# Mutating a minibinder against a Polaribacter rhodanese-like protein

The target was a rhodanese-like domain-containing protein from Polaribacter.

Target sequence: MKLKSTFSKNKITKFFKIQTYVNAACIGQNADWQISPKELKAKLGEKNLEIIAVLANLKLPFKVQKTIPINQFNAKKIEVDFNKTYVMVCQRGVNSYRAVSKLKKEYPALKVLNLTGGISSYKH

Starting binder: SLPSPERLLSIIRRNREEFLDLFDDPEIKEKVRERMDYLFGELVGGMEEMIENGEEPDEEENIFYFNEFIRLMRELANYAEEVVEEFEQ

In silico complex, binder last:
């Protein structure tokens, strides 16, 4: 009997009014603060690349140079090297985006990027 | 203009409640709730922290957070469809 699932799918489809809103609202964001999983994968191993994880106990598909939980993250206490590119990573890319924002505000000239979608998006 | 962290958190909480109300079956509802808590943990936690600390994201940052909310709702919706299909088998 499939009647309940049909009704549930129709209700979910109605809830997808978000799709129309998304099409109207997808404008502008700090795109230059983002690095895609494909781009990061191509840069792994570069000498001037430093990857910082901002979430404790994160399973990582690549080596990171530091792990600093987001609730302990203080941009003023990070010793930065302006010759490096920093990539901030977390599980879904939200906490690491917040870390990029804090670093950009403290050090506007710093090369720092957020892994878009976090390591959840990196698995491929 | 897009919502501040406080307004976005209110929108997220309302949408989570309304989305769960789509499901009558308590087993389906619980599976969806668990996934919802997992998916929204970083965003909700981040909004709560910014509010507590008096952090004020700029317009570009608020656009990012709102787009994350939309993306997570889509991912949740896709998961919920899979759960409904699995339950019917």
């Amino acid at each position: 009997m499939k009647l309940k699932s049909t009704f549930s799918k129709n209700k979910i489809t109605k809830f997808f009014k978000i799709q129309t809103y998304v099409n109207a609202a997808c404008i502008g964001q700090n795109a230059d603060w983002q690095i895609s999983p494909k781009e990061l994968k191509a840069k792994l191993g570069e000498k001037n690349l430093e990857i910082i994880a901002v979430l404790a106990n994160l399973k990582l598909p690549f080596k990171v140079q530091k792990t600093i939980p987001i609730n302990q993250f203080n941009a003023k206490k990070i010793e930065v090297d302006f010759n490096k590119t920093y990539v901030m990573v977390c599980q879904r890319g939200v906490n690491s985006y917040r870390a990029v924002s804090k670093l950009k505000k403290e050090y506007p000239a710093l090369k720092v990027l957020n892994l878009t979608g976090g390591i959840s998006s990196y698995k491929h | 203009s897009l919502p501040s962290p406080e307004r976005l958190l209110s929108i997220i909480r309302r949408n989570r409640e309304e989305f769960l109300d789509l499901f009558d079956d308590p087993e389906i509802k619980e599976k969806v709730r668990e996934r919802m808590d997992y998916l929204f943990g970083e965003l909700v936690g981040g909004m709560e922290e910014m509010i507590e600390n008096g952090e004020e994201p700029d317009e570009e940052e608020n656009i990012f957070y709102f787009n994350e909310f939309i993306r997570l709702m889509r991912e949740l919706a896709n998961y919920a469809e899979e759960v409904v299909e699995e339950f019917e088998q």

All structures and effects on binding described here were computational predictions, not measurements.

## Design 1

Leu22→Trp, Glu55→Asp and Phe66→Ala together were predicted to destabilize the complex severely, so the starting binder was kept. Its Leu22 had rested against target Lys11, Ile12 and Phe15, its Glu55 had paired with target Lys102, and its Phe66 had touched target Tyr21. The mutant could not be placed reliably, leaving crowding, a shortened acid and lost aromatic packing all possible causes.

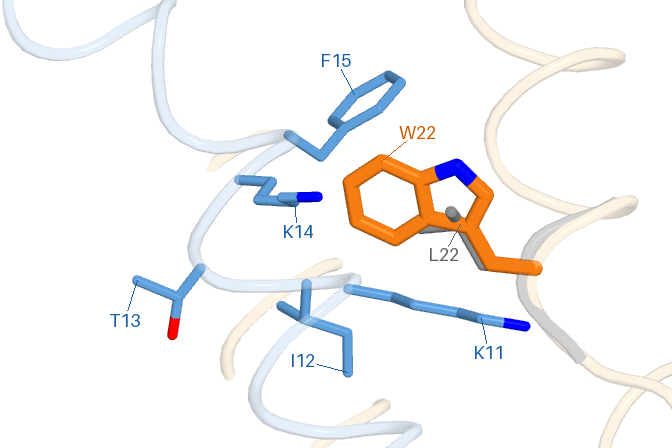
Leu22→Trp overlaid on the earlier pose, with the old side chain gray, the new one orange and target residues Lys11 to Phe15 blue. Each close-up shows one of several predicted models, with close polar atoms joined by dashes; the text follows the consensus of the predictions, so the two can differ.

## Design 2

Gly46→Ala was predicted to stabilize the complex greatly, giving the best design so far. In the binder's second helix, glycine had only grazed target Arg98, whereas alanine also brushed Val94 and Asn95. Nearby, binder Leu39 gained a backbone hydrogen bond to target Arg92. Since alanine's own contacts were light, the benefit may have come from steadying the helix, a shape that flexible glycine disfavors.

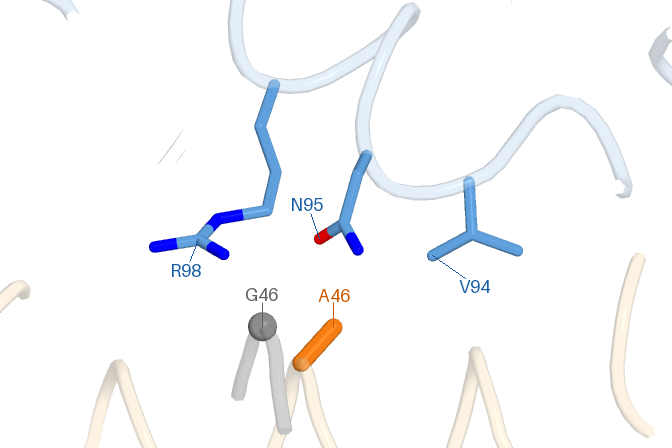
Gly46→Ala beside target Val94, Asn95 and Arg98.

## Design 3

Glu42→Gln was expected to hurt badly and was rejected. From the second helix, the glutamate had hydrogen-bonded to the backbone of target Gln91, Arg92, Val94 and Asn95, where a loop enters a helix. Glutamine gave no dependable binding geometry despite its similar size. Exposed backbone NH groups at the start of a helix suit an anion, so the charge was probably essential.

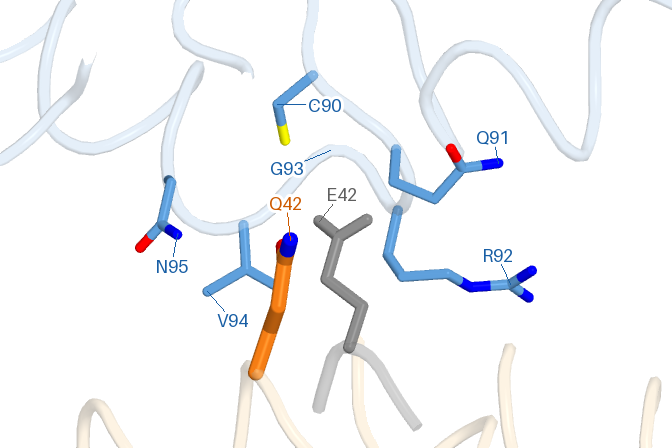
Glu42→Gln with target Cys90 through Asn95.

## Design 4

In the third helix, Glu81→Arg was predicted to be tolerated. Arginine preserved the packing against target Ile12 and added a hydrogen bond to Thr13. Either charge apparently suited this spot, and without a net gain the mutation was dropped.

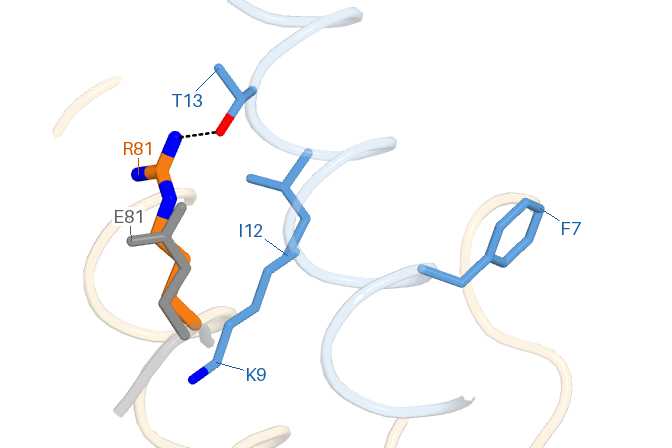
Glu81→Arg near target Lys9, Ile12 and Thr13.

## Design 5

Combining Glu18→Arg, Phe64→Val and Glu75→Met was predicted to be damaging, and none was kept. The arginine bonded to target Gln19, the valine touched target Val94 and Tyr97, and the methionine lay against target Arg92. However, binder Tyr38, Leu39 and Glu42 lost contacts with the target's Gln91–Arg92 loop, which may have outweighed those additions.

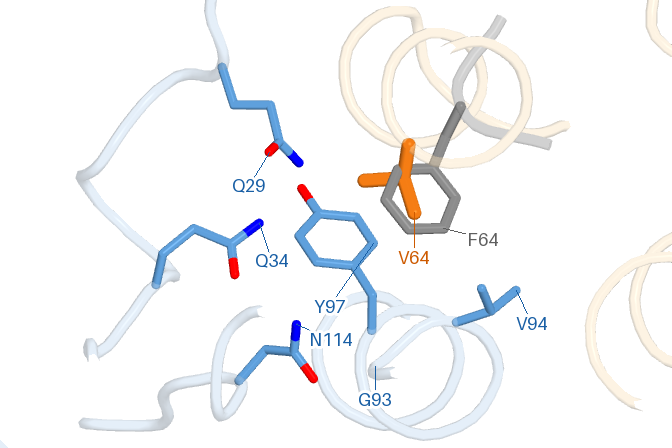
Phe64→Val beside target Val94 and Tyr97.

## Design 6

Pro26→Glu, Asp58→Asn and Ile63→Ala were expected to make little difference and were set aside. Binder position 26 had no lasting target contact in either form. Neutralizing the binder's loop residue Asp58 removed a salt bridge to target Lys105, while the new alanine met target Ile27. These changes were presumably minor or offset one another.

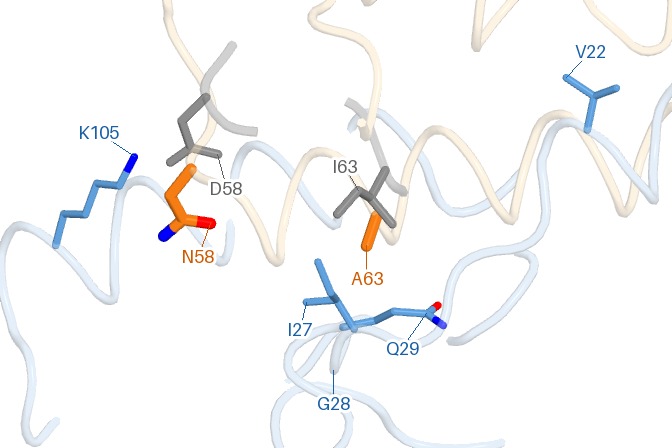
Ile63→Ala and Asp58→Asn with target Ile27, Gln29 and Lys105.

## Design 7

For Ile70→Glu, the prediction was neutral. This third-helix position exchanged packing against target Ile18 for contacts with Thr20 and Val22 and a hydrogen bond to the Tyr21 backbone. The bond may only have repaid the cost of drawing a charge out of water. Isoleucine stayed.

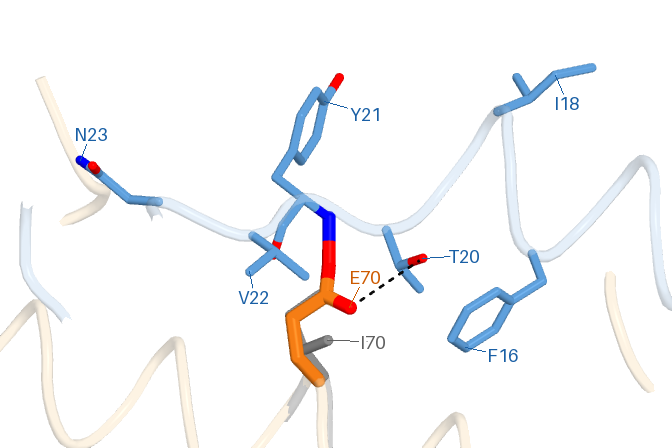
Ile70→Glu among target Ile18, Thr20, Tyr21 and Val22.

## Design 8

Phe19→Leu, Leu39→Trp and Val84→Tyr were predicted to be tolerated as a group, but were not adopted. The smaller leucine kept target Phe15 and lost Ile12, while the tyrosine reached target Ser8, Lys9 and Ile12. Tryptophan replaced a backbone hydrogen bond to target Arg92 with packing. Contact seemed to have been redistributed without benefit.

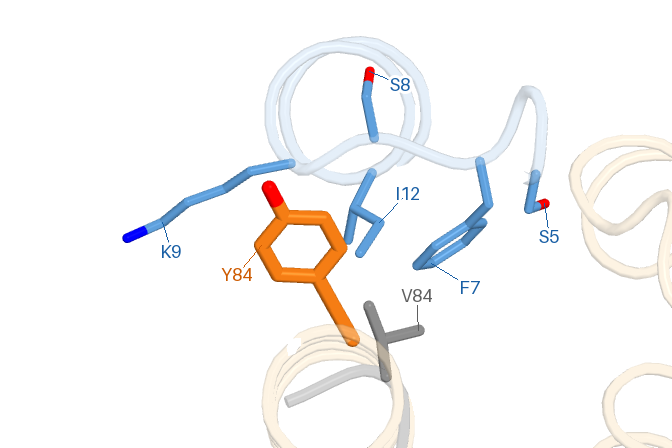
Val84→Tyr near target Ser8, Lys9 and Ile12.

## Design 9

With Tyr38→Leu, Ala46→Ile and Glu81→Pro, strong destabilization was predicted, and all were discarded. No trustworthy bound structure emerged, but each mutation was a plausible cause. Leucine could not reproduce the tyrosine side chain's hydrogen bonding near target Arg92, isoleucine might have crowded target Val94, Asn95 and Arg98, and proline could have disrupted the binder's third helix.

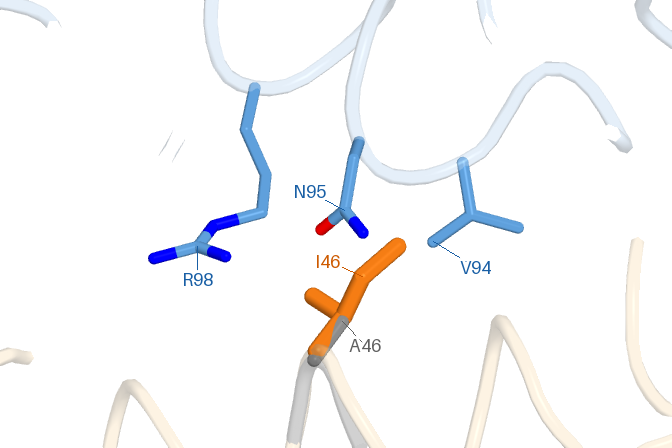
Ala46→Ile overlaid on the earlier pose, beside target Val94, Asn95 and Arg98.

## Design 10

Glu61→Gln was expected neither to help nor to hurt. Early in the third helix, glutamine lost the salt bridge to target Lys105 but still leaned on Tyr97 and hydrogen-bonded to Ser101. The charge therefore looked dispensable here, although glutamate was retained.

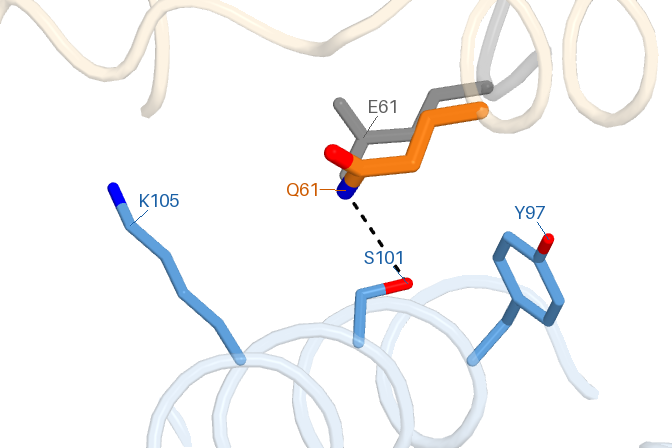
Glu61→Gln with target Tyr97, Ser101 and Lys105.

## Design 11

Together, Leu39→Thr, Asn67→Glu and Glu68→Asp were predicted to destabilize the complex and were rejected. The new glutamate bonded to the backbone of target Ile27 and Gly28, while the aspartate only skimmed target Val94. Binder position 39 lost its backbone bond to target Arg92, and binder Glu42 shifted its contacts. Disturbance there may have mattered, though no single mutation could be blamed.

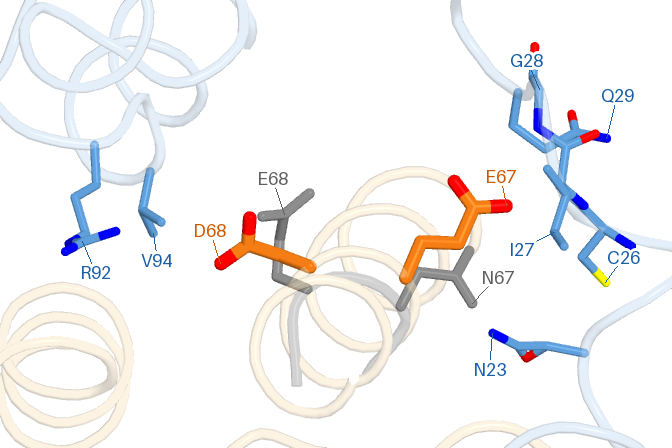
Asn67→Glu and Glu68→Asp near target Ile27, Gly28, Arg92 and Val94.

## Design 12

The charge reversal Glu85→Arg was predicted to be tolerated. Late in the third helix, it broke a salt bridge to target Lys9 and found no stable replacement, suggesting that this pair contributed little. It was not carried forward.

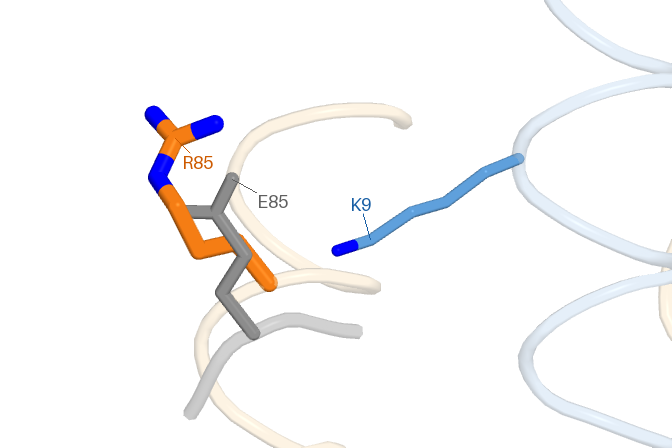
Glu85→Arg beside target Lys9.

## Design 13

Glu60→Leu was expected to hurt, so the best design so far stood. Glutamate had made only glancing contact with target Tyr97, whereas leucine settled against Asn30. These contacts did not explain the loss. Possibly an acid better suited the beginning of the binder's third helix.

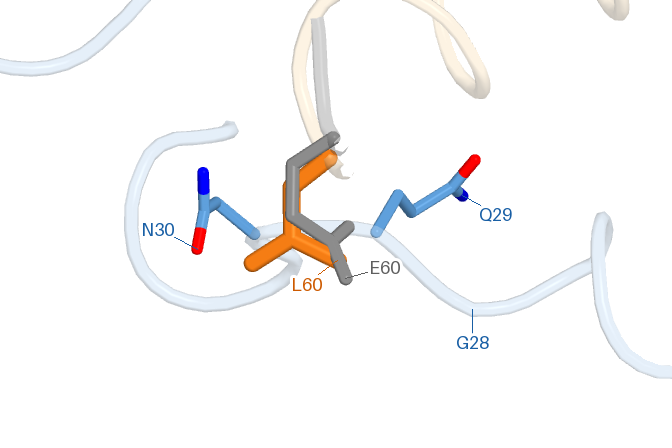
Glu60→Leu near target Gly28, Gln29 and Asn30.

## Design 14

Asn15→Asp, Glu18→Ala and Leu72→Asp were predicted to be advantageous, and this became the best design so far. In the first helix, Asp15 lightly touched target Phe15, Gln19 and Tyr21, and binder Ala18 packed against target Phe15. In the third, Asp72 formed a salt bridge with target Arg92, which leucine had scarcely reached.

Binder Arg14 also gained a hydrogen bond to target Gln19, and binder Arg71 bonded to the backbone of target Arg92, despite bringing like charges close. The new salt bridge offered an attractive explanation, but the mutations were never tested separately.

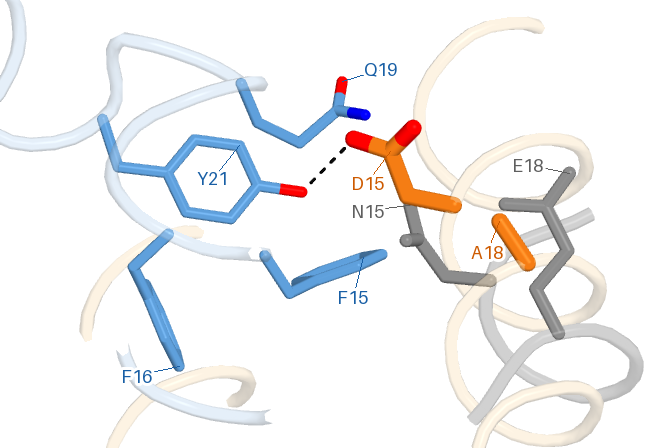
Asn15→Asp and Glu18→Ala with target Phe15, Gln19 and Tyr21.

## Design 15

On its own, Ile63→Ala was predicted to leave stability about unchanged and was not kept. Contact moved from target Gln29 to Ile27, suggesting that this third-helix position did not need a large side chain.

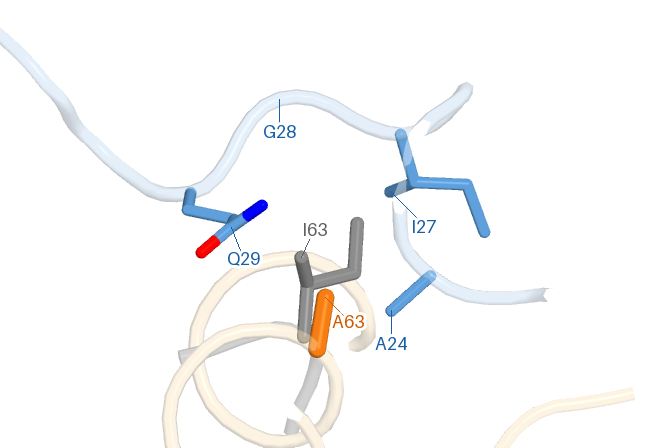
Ile63→Ala beside target Ile27, Gly28 and Gln29.

## Design 16

No appreciable effect was expected from Glu88→Asp. Near the binder's C-terminus, aspartate turned a faint contact with target Ser5 into packing and a hydrogen bond. Chain ends are often mobile, which may have limited the bond's value. Glutamate remained.

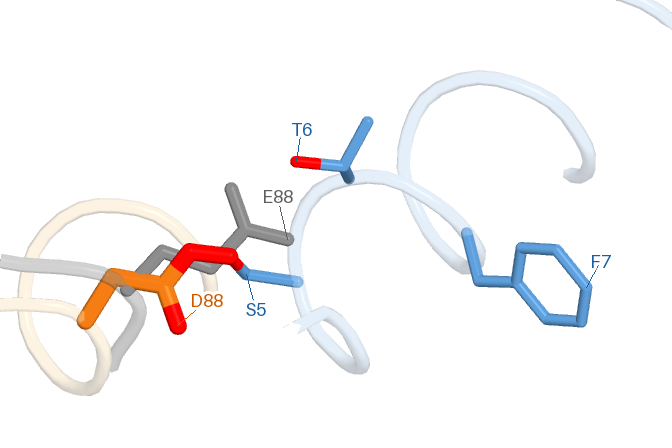
Glu88→Asp near target Ser5, Thr6 and Phe7.

## Design 17

Phe66→Trp was predicted to be tolerated, without enough benefit to be retained. Phenylalanine had grazed target Ala24, and the larger ring reached Cys26. Elsewhere, hydrogen bonds to target Gln19 and Arg92 disappeared, perhaps cancelling the added packing.

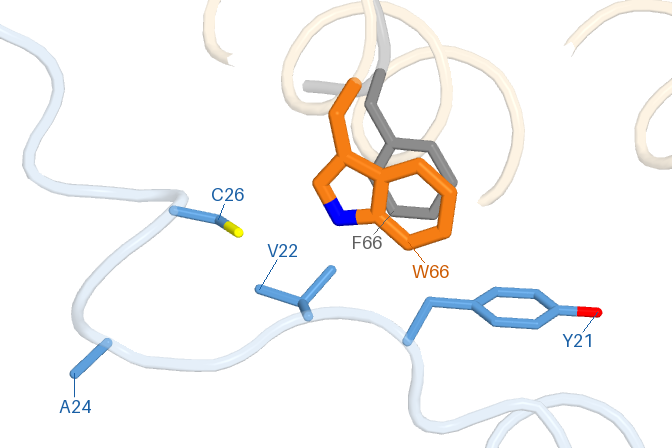
Phe66→Trp with target Tyr21, Ala24 and Cys26.

## Design 18

Glu61→Val was predicted to be damaging and was discarded. Valine touched target Arg98 but gave up Tyr97, Ser101 and Lys105, and binder Tyr65 lost packing too. Binder Asp58 picked up target Ser101 and Lys105 without rescuing the design. Because glutamine had been tolerated here, the likely problem was lost reach and hydrogen bonding more than lost charge.

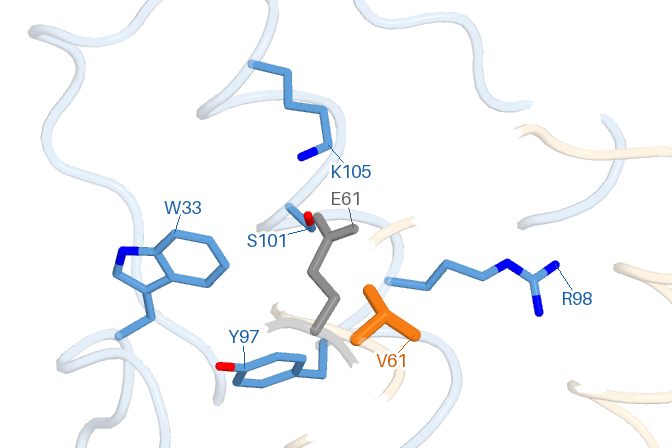
Glu61→Val among target Tyr97, Arg98, Ser101 and Lys105.

## The final design and its interface

Design 14 was the best overall, carrying Asn15→Asp, Glu18→Ala, Gly46→Ala and Leu72→Asp. It was predicted to form a much more stable complex than the starting binder, with a confidently modelled interface.

Final binder: SLPSPERLLSIIRRDREAFLDLFDDPEIKEKVRERMDYLFGELVGAMEEMIENGEEPDEEENIFYFNEFIRDMRELANYAEEVVEEFEQ

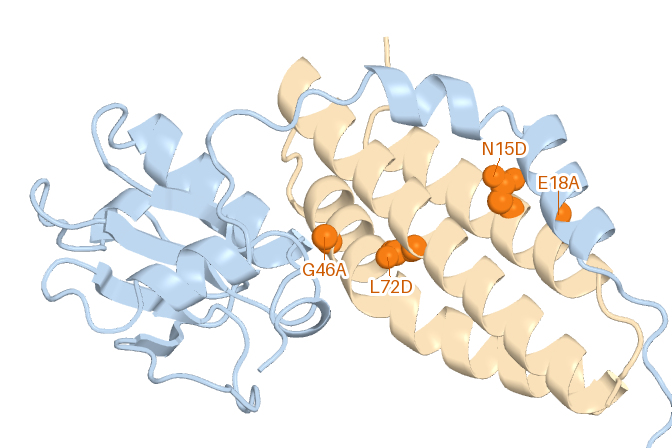
The final complex, with the target pale blue, the binder pale orange and side chains changed from the start as orange spheres.

The predictions most clearly favored glutamate at binder position 42, facing the backbone of target Arg92, Val94 and Asn95, and alanine over glycine at binder position 46. They also preferred a long polar side chain at binder position 61, against target Tyr97 and Ser101. Binder Asp72, paired with target Arg92, was favored in combination with binder Asp15 and Ala18.

Hydrophobic packing completed the modelled interface. Binder Phe19, Leu22 and Met73 covered the target's Ile12, Phe15 and Phe16 patch, while binder Leu43, Phe64 and Tyr65 covered target Val94 and Tyr97. Binder positions 63, 66, 70, 81, 85 and 88 each accepted a single mutation with little predicted effect, even when contacts were added.

The predictions argued against neutralizing binder Glu42, or placing leucine at 60 or valine at 61. Less certainly, because these came in combinations, they discouraged extra bulk at binder positions 22 and 46 and proline within the third helix.